Biochemist: The target is a DUF302 domain-containing protein: MSEDPLKKLSDLASEAHTRIQQVHQHINPVVGVRRGMRDIGIPADAMTIDCLRTRRRIVLVLHDEDPGVLLYQFSTIDEDIGLDFQRMAMADVNVATLFSWMEDYFSDEAPDSPIH

The starting design is a 71-residue minibinder: MSKKEKKKELVKALKRLIIEIIKKYSSKEERKKRLGKLLKYFKRLIEEIGEDDKDFKYYLAFIVAQYVDDN

Here is the predicted structure of the unmutated complex.
Amino acid sequence: MSEDPLKKLSDLASEAHTRIQQVHQHINPVVGVRRGMRDIGIPADAMTIDCLRTRRRIVLVLHDEDPGVLLYQFSTIDEDIGLDFQRMAMADVNVATLFSWMEDYFSDEAPDSPIH
Amino acid sequence: MSKKEKKKELVKALKRLIIEIIKKYSSKEERKKRLGKLLKYFKRLIEEIGEDDKDFKYYLAFIVAQYVDDN
Repeated sequence: MSEDPLKKLSDLASEAHTRIQQVHQHINPVVGVRRGMRDIGIPADAMTIDCLRTRRRIVLVLHDEDPGVLLYQFSTIDEDIGLDFQRMAMADVNVATLFSWMEDYFSDEAPDSPIH
Repeated sequence: MSKKEKKKELVKALKRLIIEIIKKYSSKEERKKRLGKLLKYFKRLIEEIGEDDKDFKYYLAFIVAQYVDDN
């Protein structure tokens, strides 16, 4: 039985969430899964990972016509997404991938870490 | 206006029309019918301005998901 890519992505996101909270307790991302587009004939699933503190959002799309490919975009909760998706193979997506995105995108790169 | 700027404006118009359809119609069948027609039309417009729109279907999937699932 082939592995369900949405389940893989969800499991990875759940583990990354656990790790990000252990390292950066103030980063508490909210993960959402969206499948309602299938009810109207669009063969895809989406996931959002939201930082409510910074209002930043990671958008993830899995489309049945492109198996094995993750499409993603760094956006915000308050603005519409654009058309500029980045791509990677799902085989390359792991817990460290998602953890690093959460850490890099949700930490604010402000100089609150003045030591190198 | 450049082709990229025309594409961005069409995408903004598409987003507004999707929201209006979802808010105006609560029936899944009516939403599917009207969104399907809108999206075919929009795809043709993007192709006519000569953009390679490899990402349009992924954008479409998320925009629809966002407003269908949130309403």

Where do they meet?

Structural biologist: Mostly along binder helix 3. It lies on the target's strands, including Ala46, Thr48 and Val59, between target Met37, Ile40 and Ile42 on one side and the target loop from Asp80 to Phe85 on the other. Every structure and outcome here is a computed prediction, not an experimental measurement.

Biochemist: The first candidate changes the binder's Phe56 to Trp and Ala61 to Phe. What do the original residues touch?

Structural biologist: Both are in helix 3, with Phe56 grazing target Leu83 and Ala61 resting on target Ile42. Predicted binding is reduced, and no reliable pose emerges. Extra bulk may be responsible, but the mutations can't be judged separately.

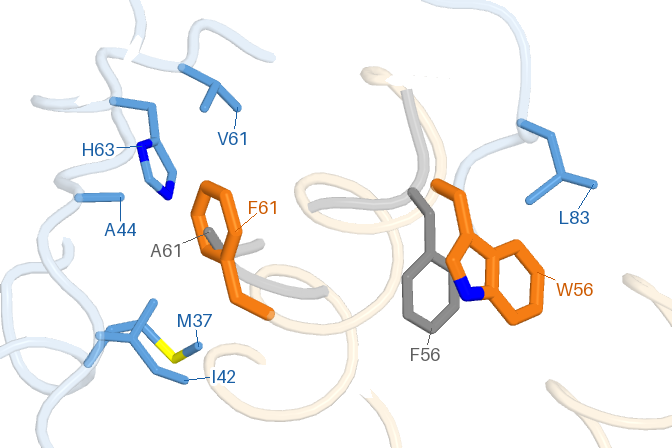
Phe56 to Trp and Ala61 to Phe near target Ile42 and Leu83, with old side chains gray, new ones orange and target residues blue. Only one of the repeated predictions is pictured each time, with dashes for its possible hydrogen bonds; some don't hold up in repeat predictions, and the text doesn't count them.

Biochemist: What about Val64 to Ile, further along that helix?

Structural biologist: Val64 leans on target Ile40. Predicted binding is essentially unchanged. Isoleucine keeps that contact, so its extra carbon seems merely tolerated. The starting design remains the parent sequence, the best so far.

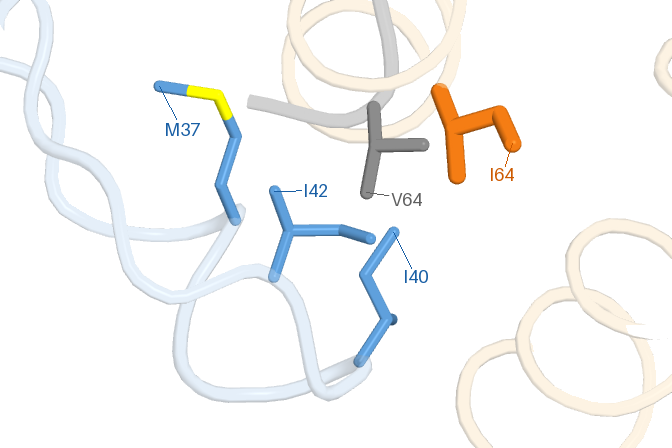
Val64 to Ile beside target Met37, Ile40 and Ile42.

Biochemist: And its neighbor, Ala65 to Lys?

Structural biologist: Ala65 sits against target Met37. Computed binding goes down, and the binder can't be placed with confidence. A long side chain may not fit where a methyl group does.

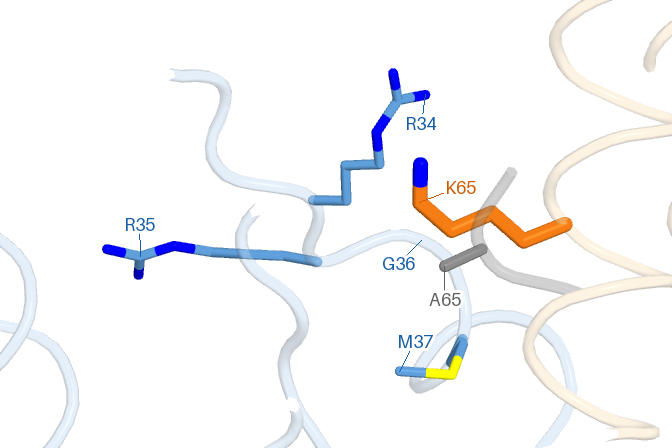
Ala65 to Lys near target Arg34 and Met37.

Biochemist: How does Lys7 to Gln with Phe62 to Gln fare?

Structural biologist: Lys7, in helix 1, only brushes target Leu83, while Phe62, in helix 3, covers target Ala46, Thr48, Val59 and Ile81. The pair gives a predicted loss and an uncertain pose. Removing a ring from that largely nonpolar patch is the likelier cause, though neither mutation is isolated.

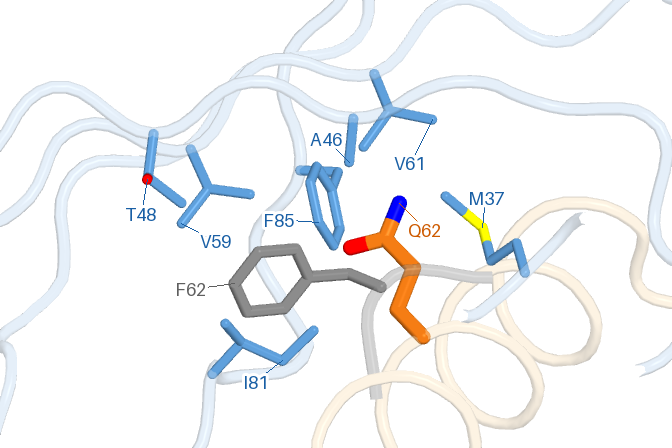
Phe62 to Gln among target Ala46, Thr48, Val59 and Ile81.

Biochemist: Suppose we take Lys54 to Glu and Ala65 to His.

Structural biologist: Lys54, in the loop before helix 3, just reaches target Arg87, and Ala65 meets target Met37. The predicted effect is negative, with no dependable pose. Histidine could be too large, but the charge reversal may also contribute.

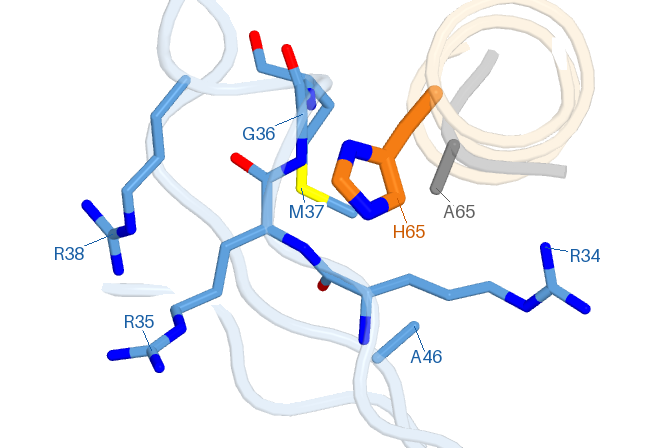
Ala65 to His near target Arg34 and Met37, with the variant laid onto the earlier design's pose.

Biochemist: What does Lys24 to Arg do?

Structural biologist: Lys24 is in helix 1 and has no lasting contact with the target. This is a predicted gain, so the candidate becomes the parent sequence. Arginine makes no steady contact either. Elsewhere, binder Lys28 meets target Asp39 and binder Leu60 meets target Ile42, but the contacts don't reveal how the mutation helps.

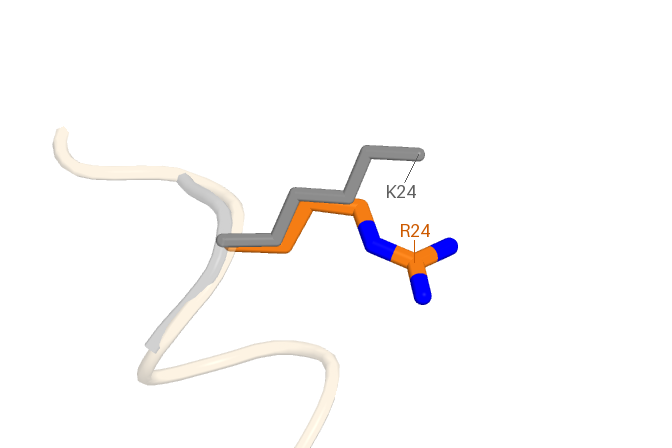
Lys24 to Arg, with the old binder laid onto the new pose and no target residue close enough to draw.

Biochemist: On that background, how is Ala65 to Ile?

Structural biologist: Ala65 now touches target Arg34 as well as Met37. The candidate is inferior by the score and has no convincing pose. Since a nonpolar replacement also does poorly, size looks like the limit.

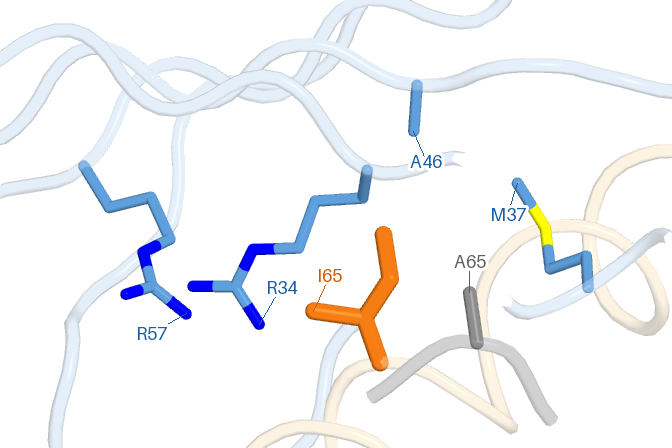
Ala65 to Ile beside target Arg34 and Met37.

Biochemist: And Val64 to Leu?

Structural biologist: In this parent sequence, Val64 nestles among target Met37, Ile40 and Ile42. Computed binding goes down, and the placement is unreliable. Valine and isoleucine both branch close to the backbone, whereas leucine branches further out, so shape may matter here.

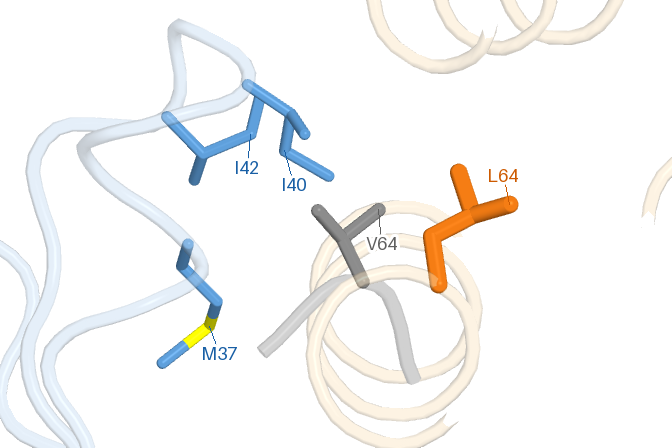
Val64 to Leu among target Met37, Ile40 and Ile42.

Biochemist: What happens with Tyr58 to Gln?

Structural biologist: Tyr58, in helix 3, lies against target Val61, His63, Asp66, Leu71 and Phe85 and hydrogen bonds to Asp66. Predicted binding is reduced. Glutamine still reaches Val61, Leu71 and Phe85, but loses His63 and Asp66, and the pose shifts. Tyrosine probably suits this mixed surface by combining a broad ring with a polar tip.

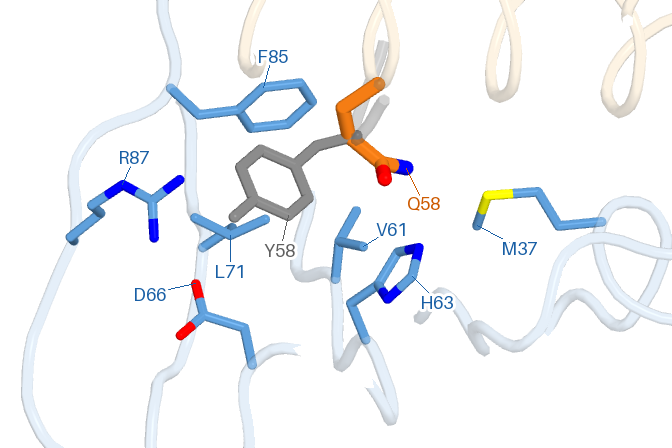
Tyr58 to Gln among target His63, Asp66, Leu71 and Phe85.

Biochemist: How about Ala61 to Leu by itself?

Structural biologist: Ala61 is in light contact with target Met37, Ile42 and Ala44. The result is a predicted loss, without a trustworthy pose. As with the earlier pair containing phenylalanine here, the helix may need a small residue to sit close.

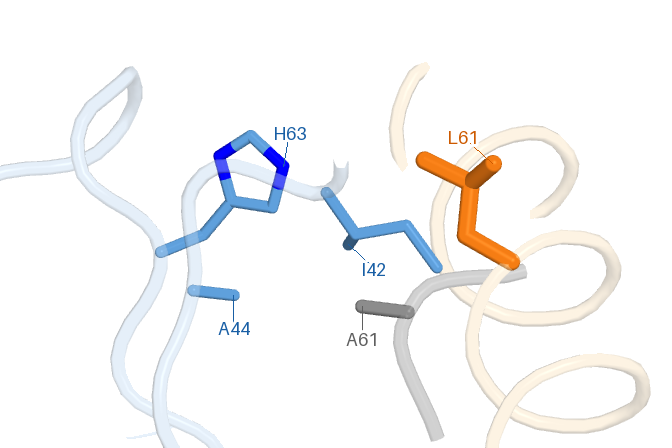
Ala61 to Leu near target Ile42, Ala44 and His63.

Biochemist: And Tyr59 to Lys, also in helix 3?

Structural biologist: Tyr59 rests along target Ile81, Gly82 and Leu83. Predicted binding is improved, and Lys59 is carried forward. It still touches Ile81 and Leu83 and adds a hydrogen bond to the Ile81 backbone, while binder Lys32 gains a salt bridge to target Asp39. A flexible, positive side chain plausibly suits this acidic loop and its backbone carbonyls.

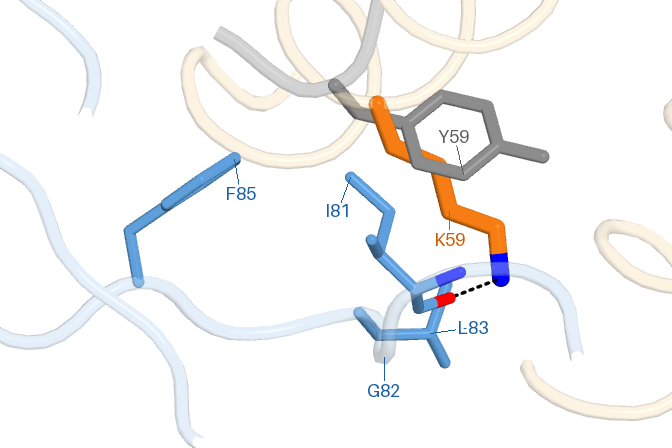
Tyr59 to Lys along target Ile81, Gly82, Leu83 and Phe85.

Biochemist: What comes of Asp55 to Gln together with Val68 to Ile?

Structural biologist: Asp55, in the loop before helix 3, forms a salt bridge with target Arg87 and a hydrogen bond to the target's Phe85 backbone, though it lies near the like charge of target Asp84. Val68, in helix 3, touches target Gly36 and Asp39. The predicted loss is large. Gln55 keeps the hydrogen bond but not the salt bridge, and Ile68 contacts target Ile40 instead. I suspect the lost charge, although this pair can't establish that.

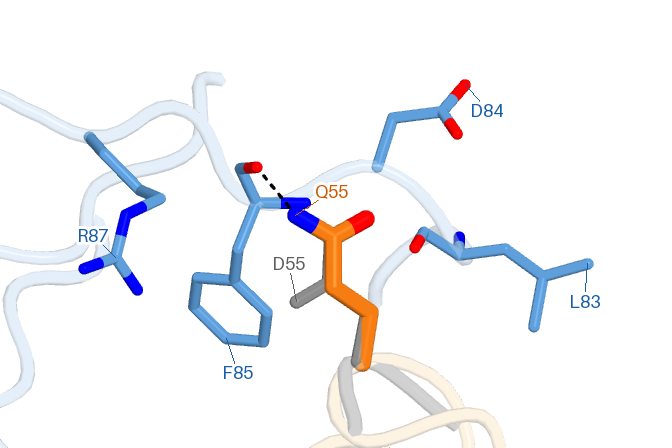
Asp55 to Gln near target Asp84, Phe85 and Arg87.

Biochemist: What if Val68 to Ile comes with Phe62 to Tyr?

Structural biologist: Phe62 sits on target Ala46, Val59 and Ile81, and Val68 on target Gly36 and Asp39. Computed binding goes up, and both mutations join the parent sequence. Tyr62 covers target Thr48, Val59 and Ile81 and hydrogen bonds to target Arg57, while Ile68 touches Gly36. The pose shifts, bringing binder Arg16 and Leu17 onto target Ile40. The hydroxyl may help by finding a polar partner beside a greasy patch, but neither mutation can take sole credit.

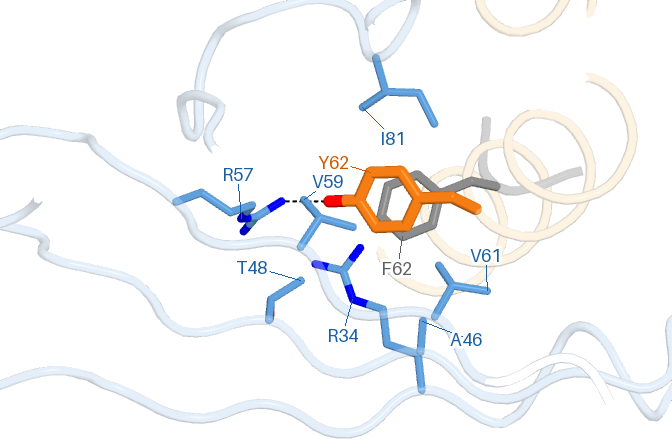
Phe62 to Tyr among target Thr48, Arg57, Val59 and Ile81.

Biochemist: How does Ala65 to Glu compare with that parent sequence?

Structural biologist: Ala65 still lies against target Arg34 and Met37. The predicted effect is strongly negative. Glutamate does form a salt bridge with Arg34 and a hydrogen bond to the target's Gly36 backbone, but binder Tyr58 loses its packing on target Asp66, and binder Lys59 its hydrogen bond to target Gly82. Making room for anything larger than alanine may unseat the helix.

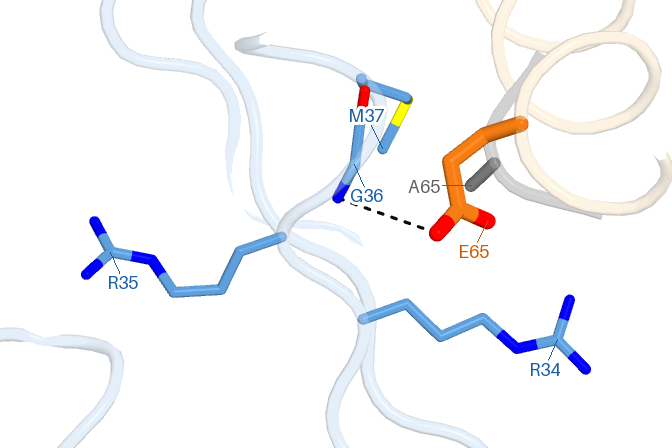
Ala65 to Glu beside target Arg34, Gly36 and Met37.

Biochemist: And Asp55 to Gln alone?

Structural biologist: Asp55 still pairs with target Arg87 and bonds to the target's Phe85 backbone. Predicted binding is sharply reduced. Glutamine hydrogen bonds to the backbone of target Asp84 and Phe85, but the salt bridge is gone. That charge pair apparently outweighs any repulsion from Asp84, and its loss could explain the earlier Gln55 result too.

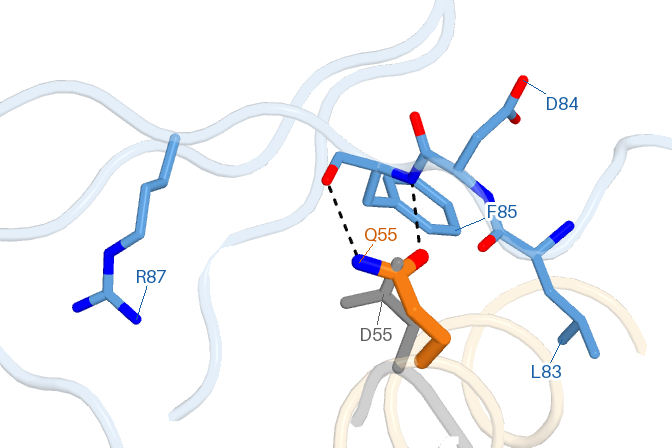
Asp55 to Gln beside target Leu83, Asp84, Phe85 and Arg87.

Biochemist: What about Leu14 to Ile?

Structural biologist: Leu14, in helix 1, has no persistent target contact. The candidate is far inferior by the score. Isoleucine has none either, yet the pose shifts and binder Arg16 and Leu17 leave target Ile40. The binder's own packing may be disturbed, though the contacts don't show the cause.

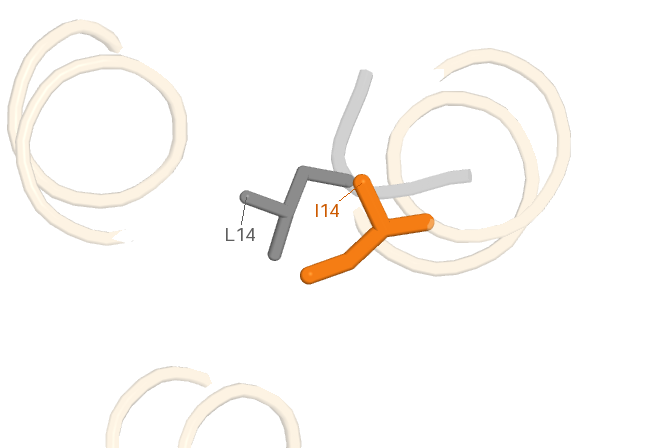
Leu14 to Ile, with the old binder laid onto the new pose and no target residue close enough to draw.

Biochemist: How does the binder take Lys57 to Phe?

Structural biologist: Lys57, in helix 3, lies on target His63 and forms salt bridges with target Glu65 and Asp66. Computed binding goes down steeply. The ring contacts target Ile42 instead, the pose moves, and binder Arg16 and Leu17 again lose target Ile40. Nonpolar contact seems a poor substitute for a positive charge at this acidic loop.

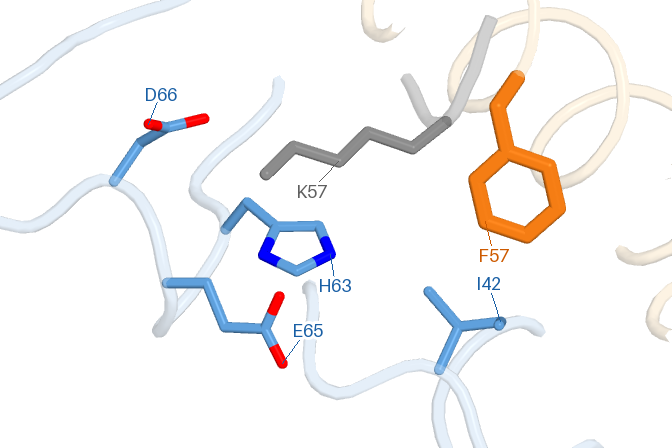
Lys57 to Phe near target Ile42, His63, Glu65 and Asp66.

Biochemist: And Arg16 to Phe?

Structural biologist: Arg16, in helix 1, touches target Ile40 and hydrogen bonds to its backbone. Predicted binding is about the same, and the parent sequence stays. Phenylalanine keeps the packing without the hydrogen bond, and binder Leu17 loses Ile40. The ring may make up for those losses.

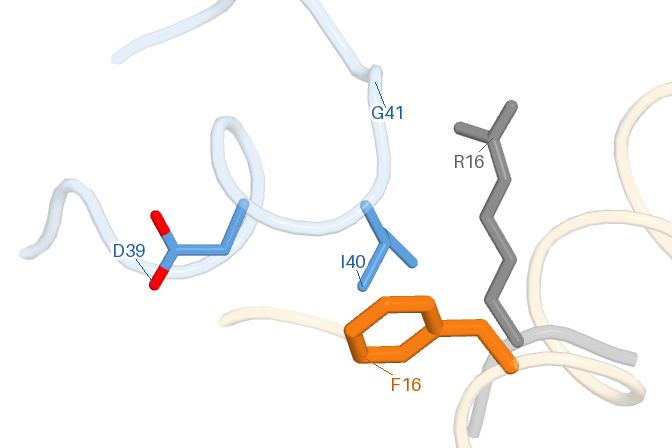
Arg16 to Phe near target Asp39, Ile40 and Gly41.

Biochemist: Which design is best overall?

Structural biologist: The one carrying Lys24 to Arg, Tyr59 to Lys, Phe62 to Tyr and Val68 to Ile. It is far superior to the start by the score, and its interface is predicted with confidence.

Its sequence is: MSKKEKKKELVKALKRLIIEIIKRYSSKEERKKRLGKLLKYFKRLIEEIGEDDKDFKYKLAYIVAQYIDDN

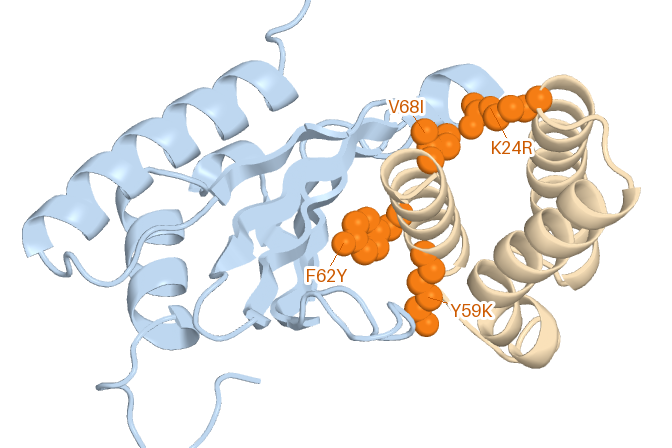
The whole final complex, with the target pale blue, the binder pale orange and side chains that differ from the start as orange spheres.

Biochemist: So what does this target want from a binder?

Structural biologist: The predictions favor a close-fitting helix 3 with complementary charges at and just before its start. Binder Asp55 pairs with target Arg87, Lys57 with target Glu65 and Asp66, and Lys59 with target Asp84 in the final model. They also favor tyrosine at binder position 58, reaching target Asp66, and an aromatic ring at 62, over target Val59 and Ile81. Tyr62 is supported only in combination with Ile68.

Facing target Met37 and Ile42, the preference is for alanine at binder positions 61 and 65 and valine or isoleucine at 64. Away from the interface, Leu14 and Arg24 are worth keeping.

The predictions argue against bulk at 61 or 65, even when it brings a salt bridge, against leucine at 64, and against removing the ring at 58 or the charges at 55 and 57.